# A nanobody against a Parcubacteria ribonuclease

A tryptophan sits on a helix of this ribonuclease from the Parcubacteria group, with lysines and an arginine on the following turns and a strand nearby. Together they offer a nanobody an aromatic surface, positive charges and backbone hydrogen-bonding groups. All structures and binding effects described here are computed, not measured.

Target sequence: MARYIIGVDEVGRGPLAGPVTVGAVVAKGRLNFLRGIKDSKKLSARQREEWTQKIKTYNLKHKTFSFSLASVGPALIDKIGVSAAARLAVGRCLAKLNKKGFRCRAASRKILLDGSLYAPRTYVNQQTIIKGDEKIPLIAAASIFAKIWRDKKMVRLHEQFPKYRFDLHKGYGTKLHCKLVKKHGLCDIHRRSFCGRLV

Starting nanobody: QVQLQESGGGLVQAGGSLRLSCAASGSILSIEYTGWYRQAPGKQRELLASIYDDGTTTYADSVKDRFTISRDNAKNTVYLQINSLKPEDTAVYYCNSDILTRGGFIEEYWGQGTQVTVSS

This is the structural model for those sequences.
Amino acid sequence: MARYIIGVDEVGRGPLAGPVTVGAVVAKGRLNFLRGIKDSKKLSARQREEWTQKIKTYNLKHKTFSFSLASVGPALIDKIGVSAAARLAVGRCLAKLNKKGFRCRAASRKILLDGSLYAPRTYVNQQTIIKGDEKIPLIAAASIFAKIWRDKKMVRLHEQFPKYRFDLHKGYGTKLHCKLVKKHGLCDIHRRSFCGRLV
Amino acid sequence: QVQLQESGGGLVQAGGSLRLSCAASGSILSIEYTGWYRQAPGKQRELLASIYDDGTTTYADSVKDRFTISRDNAKNTVYLQINSLKPEDTAVYYCNSDILTRGGFIEEYWGQGTQVTVSS
């Protein structure tokens, strides 16, 4: 009997601006289809899109995968810290999957989370895996979906705040981003708690 | 079959107000993002306001004091209240949403647009 496994990862912990984003991917059956998948940081943008299209196409026929995403923005990150914000987003992702009927709290639903992430304690069958995005294909898949969606949000935020080039650095503290913050100050989507040494 | 439909546009006198609606229909679990854009003839499309899955809102500086984005998740509808309208606000207004469907994927959708015309 195939059991559902849920892979969870976050992206966007380190940026100076924009949200932290968590992806959760549920799968049933064998995961051999994901052979060769790497975490989002090791893939080009084109490779990430190719993987998402492969997964979507496979799922049209086989109904093997489902996923959810959730973000927490800079204001709440400043209030509670990025680690707590990421864990809040984990809970939101799992709630969305429960609305689809996956019953993620059941003991038969193994939840594998990357790094330091935890789900709420009501999810009785969860395991946090150090470097899980390198070890567990489903966690790597979660990172890819999360990265694509977060990057899309950052491109949209560039349209609203064009002085900062969020389209290039996606909010990360690159030399360009830091130079632009020193020149223009912070905008509404900067994580003020992360930017103290720049102002 | 998810579709976005804008409504609430029309002809209005300068200084007036309109409430634009972006209603999503079809097999929807949640709306994860909505942005309102406008495009005047001969100009590039401009992002005016966004509302994100966590309820965060952002606004372009040109409209920050006059426009308000909000949502009603029960109705799958996002609103743009546009106040103190000026002739330069004349444009087609579009909504753009990322929607989690019952098929399990988040996909991007655009509405067809609603015309706002502000007479002097």
């Amino acid at each position: 009997m195939a059991r559902y496994i849920i892979g969870v990862d976050e992206v966007g912990r380190g940026p100076l601006a924009g949200p932290v984003t968590v992806g959760a991917v549920v799968a049933k059956g064998r995961l051999n289809f994901l052979r060769g998948i790497k975490d989002s940081k090791k893939l080009s943008a084109r490779q990430r899109e190719e993987w998402t299209q492969k997964i979507k196409t496979y799922n049209l026929k086989h109904k093997t995968f489902s996923f959810s995403l959730a973000s927490v923005g800079p204001a709440l990150i400043d209030k509670i810290g990025v680690s707590a914000a990421a864990r809040l987003a984990v809970g939101r992702c799992l709630a969305k999957l429960n609305k689809k009927g996956f019953r993620c709290r059941a003991a038969s639903r193994k939840i594998l989370l990357d790094g330091s992430l935890y789900a709420p304690r009501t999810y009785v069958n969860q395991q946090t895996i150090i470097k899980g995005d390198e070890k567990i294909p489903l966690i790597a898949a979660a990172s890819i979906f999360a990265k694509i969606w977060r990057d899309k949000k950052m491109v949209r935020l560039h349209e609203q705040f064009p002085k900062y080039r969020f389209d290039l650095h996606k909010g990360y503290g690159t030399k360009l981003h830091c130079k632009l913050v020193k020149k223009h100050g912070l905008c509404d989507i900067h994580r003020r708690s992360f930017c103290g040494r720049l102002v | 079959q998810v579709q976005l439909q804008e409504s609430g546009g029309g002809l209005v006198q300068a200084g007036g107000s309109l409430r634009l609606s972006c209603a999503a229909s079809g097999s929807i679990l949640s709306i994860e993002y909505t942005g309102w854009y406008r495009q005047a003839p001969g100009k590039q499309r401009e992002l005016l306001a966004s509302i994100y899955d966590d309820g965060t809102t952002t606004y372009a500086d040109s409209v920050k004091d006059r426009f308000t984005i909000s949502r009603d998740n029960a109705k799958n509808t996002v609103y743009l209240q546009i106040n103190s309208l000026k002739p330069e606000d004349t444009a087609v207004y579009y909504c753009n949403s990322d929607i989690l469907t019952r098929g399990g994927f988040i996909e991007e959708y655009w509405g067809q647009g609603t015309q706002v015309t502000v007479s002097s």

Residues are numbered sequentially along each chain, not by an antibody scheme, making that tryptophan target Trp149. Each trial mutates the parent, the best binder so far.

## CDR2 and CDR3 at the helices

Modeling suggests that with Thr58Met the binder loses affinity. In the parent, CDR2 residue Thr58 hydrogen-bonds to target Gln160 through both backbone and side chain. The variant has no reliable placement, but a longer side chain without a hydroxyl plausibly fits this polar contact poorly. Thr58 stays.

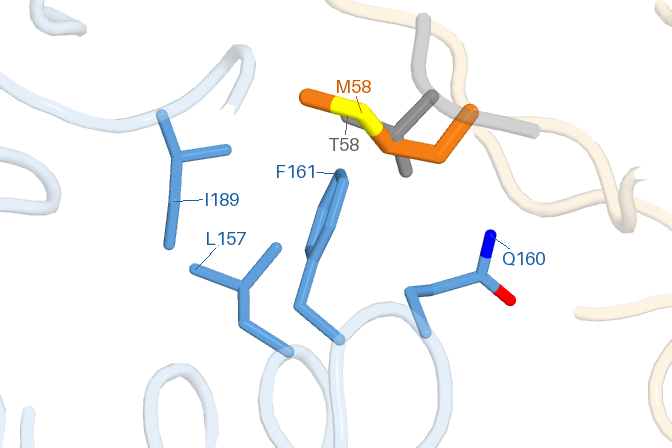
Thr58Met, with the old side chain gray, the new one orange, and target Leu157, Gln160, Phe161 and Ile189 blue. Dashes in these pictures mark polar contacts in a single prediction; only those that persist from model to model count as bonds in the text.

Applied to the parent, Phe105Gln is predicted to favor binding. The CDR3 phenylalanine rests against target Lys56, Asn59 and Phe67, whereas glutamine touches and hydrogen-bonds to target Thr52 and Lys56. An amide may suit this polar surface better. The binder also shifts: its Leu29, Glu32 and Tyr52 gain packing contacts, while the salt bridge from Glu32 to target Lys96 is lost, as are hydrogen bonds from binder Tyr37 and the Thr58 backbone. This variant becomes the parent.

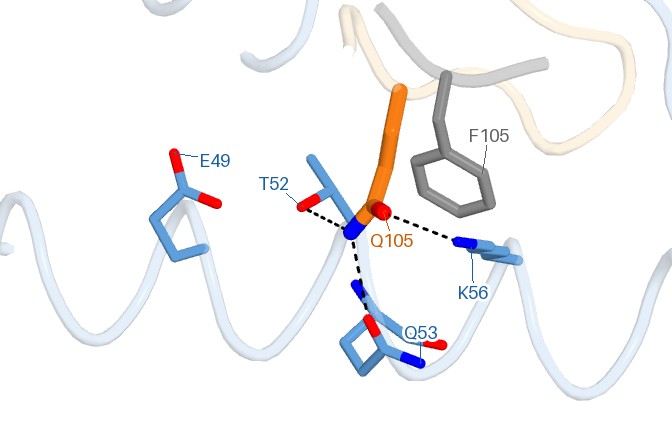
Phe105Gln near target Thr52 and Lys56, with the old binder laid onto the new pose.

The Tyr52Lys + Asp53Thr + Glu108Gln variant is expected to engage the target far less strongly than the parent. Binder Tyr52 lies against target Lys153, Arg156 and Leu157, while binder Asp53 and Glu108 form salt bridges with Lys153 and Arg156, respectively. No dependable complex emerges. Removing two acids and adding a lysine probably clashes with this helix's positive charge, though the individual effects are unresolved.

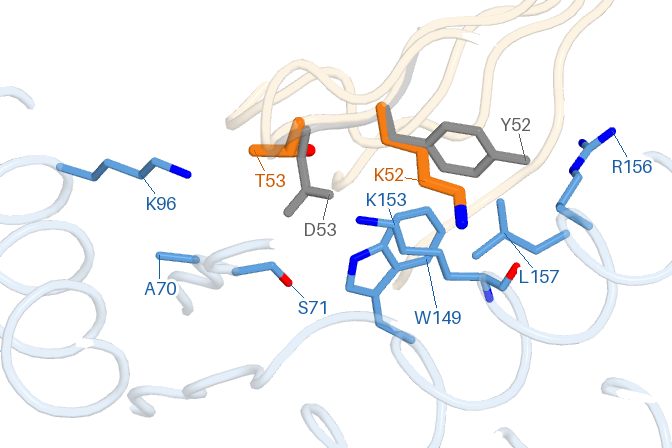
Tyr52Lys + Asp53Thr near target Ser71, Lys153 and Arg156, with the variant laid onto the parent's pose.

## CDR1 between strand and tryptophan

Modeling suggests that with Glu32Asp the binder loses a great deal of affinity. Binder Glu32 lies against target Leu69 and Trp149. Aspartate keeps the charge but is one methylene shorter, which may matter in this parent; without a trustworthy bound structure, the cause stays open.

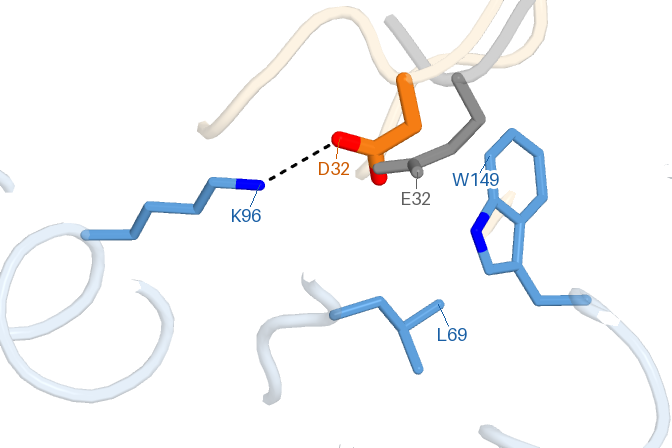
Glu32Asp beside target Leu69, Lys96 and Trp149.

Applied to the same parent, Leu29Asp + Glu108Leu strongly disfavors predicted binding. Binder Leu29 touches target Phe67, and binder Glu108 pairs with target Arg156. The variant cannot be placed with confidence. Putting a charge against an aromatic ring or removing a salt bridge could each be costly.

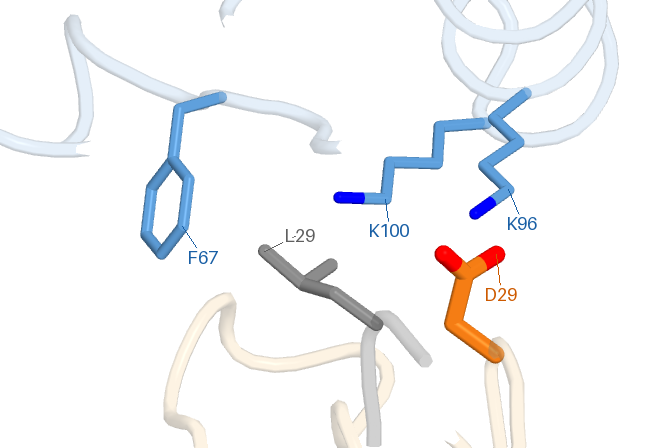
Leu29Asp beside target Phe67, Lys96 and Lys100.

The Glu32Tyr + Gln105Leu variant is predicted to engage the target less strongly than the parent. Binder Tyr32 keeps the contacts with target Leu69 and Trp149 and adds a hydrogen bond to the Leu69 backbone. Binder Leu105 reaches target Phe145 but gives up the hydrogen bonds to target Thr52 and Lys56. Elsewhere, a hydrogen bond to target Glu159 returns, while contacts with target Phe67, Ser71 and Gly73 are lost. The losses apparently outweigh the gains, and neither mutation is kept.

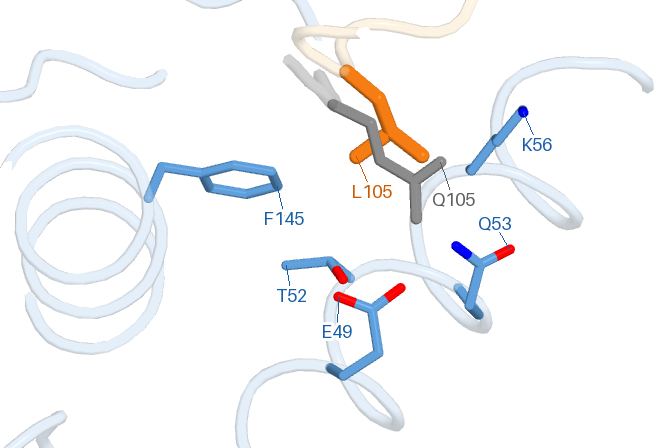
Gln105Leu beside target Thr52, Lys56 and Phe145.

## Around target Arg156

Modeling suggests that with Asp53Leu + Asn96Tyr + Asp98Glu the binder's affinity falls sharply. In the parent, Asp53 pairs with target Lys153, Asn96 hydrogen-bonds to target Arg156, and Asp98 bridges target Lys152 and Arg156. The variant's binding mode is uncertain, but changing charge, bulk and reach together may disrupt this polar network.

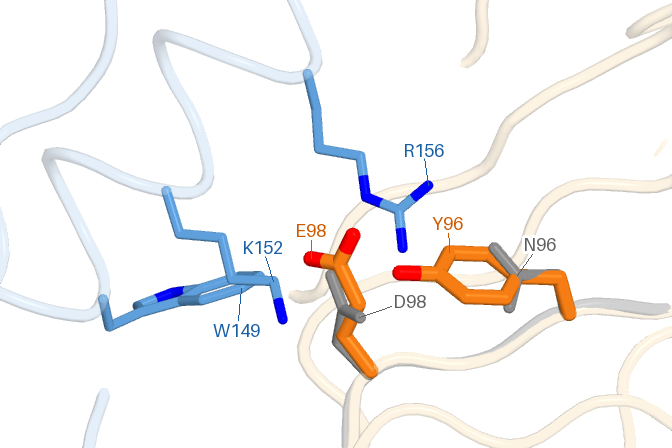
Asn96Tyr + Asp98Glu near target Trp149, Lys152 and Arg156, with the variant laid onto the parent's pose.

Applied to the parent, Tyr33Trp is computed to disfavor binding heavily. Binder Tyr33 rests on target Arg156. Tryptophan can also lie against arginine, so that contact does not explain the loss. The larger ring may be hard to accommodate in this parent, though no reliable structure shows it.

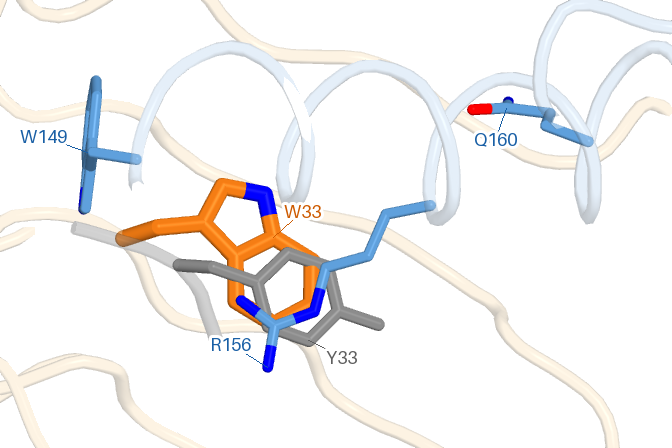
Tyr33Trp beside target Trp149, Arg156 and Gln160.

The Glu32Tyr + Tyr33Phe + Gly103Arg variant is expected to bind far more weakly than the parent. The CDR1 mutations alter side chains facing target Leu69, Trp149 and Arg156, while binder Gly103 only grazes target Lys56, Asn59 and Phe67. Arginine there might restrict the loop or repel Lys56, but the complex is unresolved and no mutation can be singled out. The parent stands.

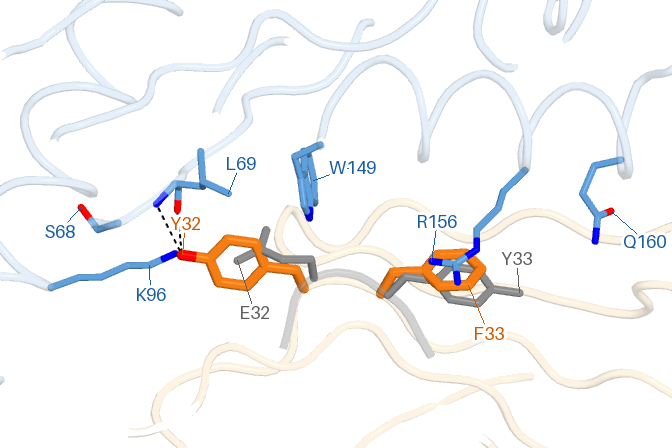
Glu32Tyr + Tyr33Phe near target Leu69, Trp149 and Arg156.

## The patch at target Leu157

Modeling suggests that with Tyr52Phe + Ile106Val the binder gains affinity. Binder Phe52 still lies against target Lys153, Arg156 and Leu157, without tyrosine's hydrogen bond to target Gln160. Binder Val106 retains contact with target Trp149 but leaves Leu69. The hydroxyl thus seems dispensable, although these contacts do not account for the gain. Both mutations pass into the parent.

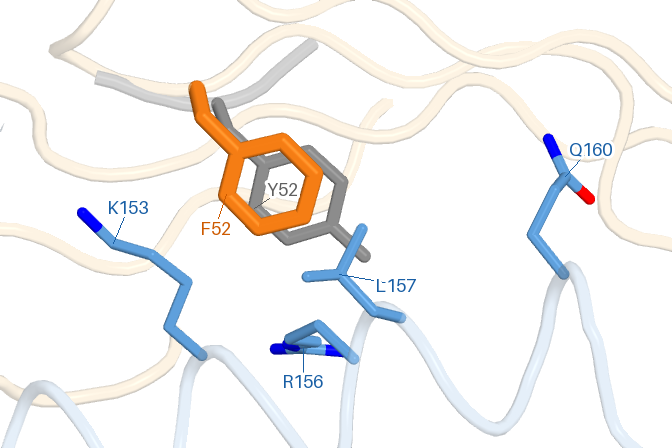
Tyr52Phe beside target Lys153, Arg156, Leu157 and Gln160.

Applied to this new parent, Phe52Arg + Thr56Val + Asn96Asp greatly disfavors predicted binding and leaves no credible pose. Binder Thr56 has little contact to lose, whereas Asn96 hydrogen-bonds to target Arg156. As with the earlier lysine, a positive charge at binder position 52 may be unwelcome beside target Lys153 and Arg156, though neither substitution is tested alone.

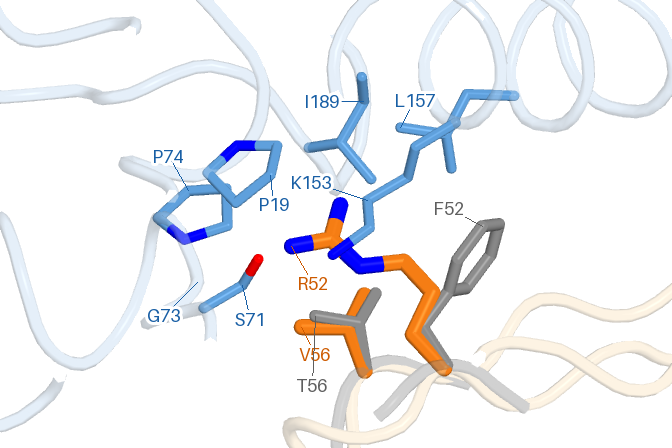
Phe52Arg + Thr56Val near target Pro74, Lys153 and Leu157, with the variant laid onto the parent's pose.

The Phe52Gly variant is computed to engage the target far less strongly than the parent. Glycine removes the ring that covers target Lys153, Arg156 and Leu157, and no convincing complex remains. This single mutation suggests that the packing matters, although added backbone flexibility may contribute. Phe52 is retained.

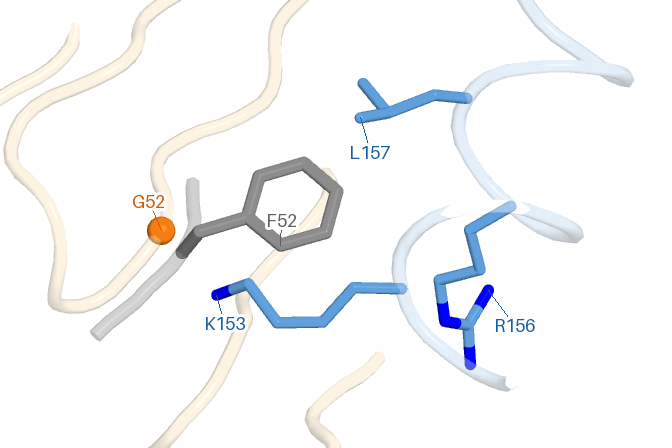
Phe52Gly beside target Lys153, Arg156 and Leu157.

## Across the helix and its flanks

Modeling suggests that with Glu32Asp + Tyr33Trp + Thr58Ser the binder gains a great deal of affinity. The pose shifts. Binder Asp32 trades packing against target Leu69 and Trp149 for a salt bridge with Lys153, which binder Asp53 relinquishes. Binder Trp33 lies against target Lys153 and Arg156, where tyrosine touched Trp149 and Arg156. Binder Ser58 keeps the hydrogen bond to target Gln160 and adds one through its backbone, while binder Leu29 moves from target Phe67 to Lys99 and Lys100.

Glu32Asp and Tyr33Trp are each strongly unfavorable alone in the earlier parent. Their value may depend on each other, on Ser58, or on the intervening Tyr52Phe + Ile106Val. All three mutations are carried forward.

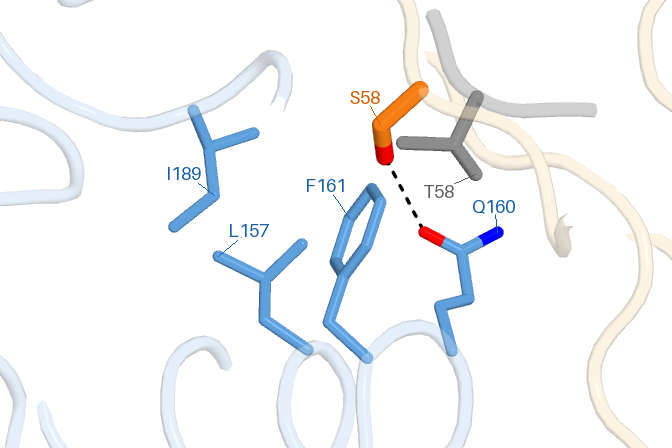
Thr58Ser beside target Leu157, Gln160 and Phe161.

Applied to the parent, Leu29Ala + Ser30Glu + Arg102Glu is predicted to be roughly binding-neutral. Binder Glu30 gains packing against target Lys96 and a salt bridge with Lys99. However, binder Ala29 loses contact with Lys99, position 102 loses its backbone hydrogen bond to target Lys100, and binder Leu100 leaves target Lys96. These changes may cancel, and the parent is kept.

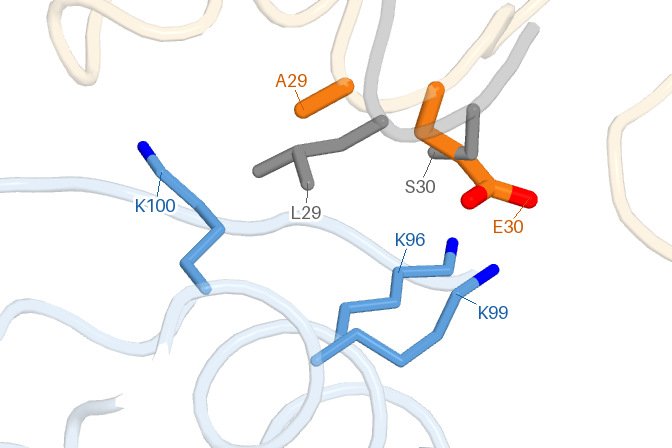
Leu29Ala + Ser30Glu beside target Lys96, Lys99 and Lys100.

The Ser50Gly + Asp54Tyr + Gly104Thr variant is expected to engage the target much less strongly than the parent. Binder position 50 remains peripheral. Binder Tyr54 packs more widely but loses aspartate's hydrogen bond to the target Gly73 backbone. Binder Thr104 touches target Lys56 but lacks glycine's backbone pairing with target Phe67. The pose shifts, and binder Trp33 leaves target Lys153. Added packing apparently cannot make up for the lost contacts.

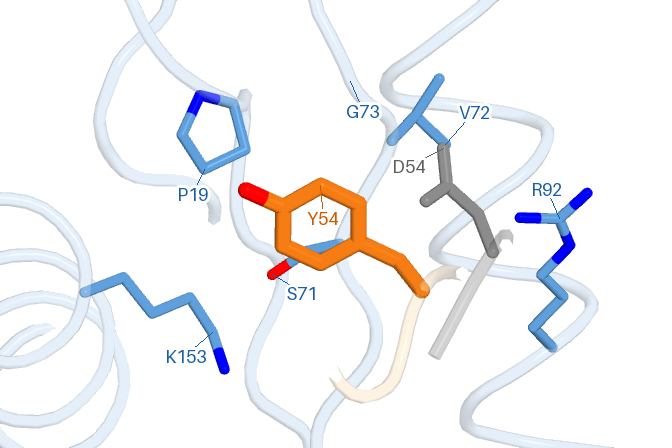
Asp54Tyr beside target Pro19, Ser71, Gly73 and Lys153.

## The whole interface

The best design overall carries Glu32Asp + Tyr33Trp + Tyr52Phe + Thr58Ser + Phe105Gln + Ile106Val. Its interface is modeled with confidence, and its predicted binding is far better than that of the starting nanobody.

Final sequence: QVQLQESGGGLVQAGGSLRLSCAASGSILSIDWTGWYRQAPGKQRELLASIFDDGTTSYADSVKDRFTISRDNAKNTVYLQINSLKPEDTAVYYCNSDILTRGGQVEEYWGQGTQVTVSS

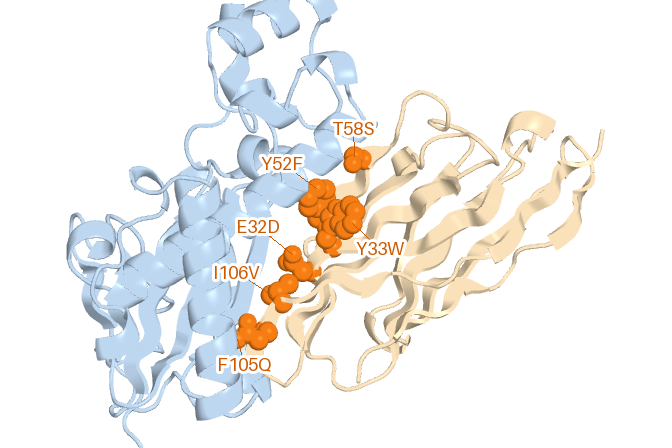
The final complex, with the target pale blue, the binder pale orange, and side chains that differ from the start as orange spheres.

The predictions favor a binder that meets the target's basic helix with acids and aromatic rings. Binder Asp32, Asp98 and Glu108 share target Lys152, Lys153 and Arg156 as salt-bridge partners, while binder Trp33 and Phe52 cover target Lys153, Arg156 and Leu157. Around this core, the favored binder has a small hydroxyl side chain at 58 for target Gln160, a compact hydrophobe at 106 for target Trp149, and glutamine at 105, which ends up against target Phe67. Binder Asp53, Asp54 and Gly104 hold the target backbone at Ser71, Gly73 and Phe67.

The predictions argue against glycine at binder position 52 and methionine at 58. Less directly, they discourage positive charge at 52, removal of the interface acids, and bulk that displaces backbone hydrogen bonds. Asp32 and Trp33 are best kept together with their accompanying mutations, the only setting in which they are favored.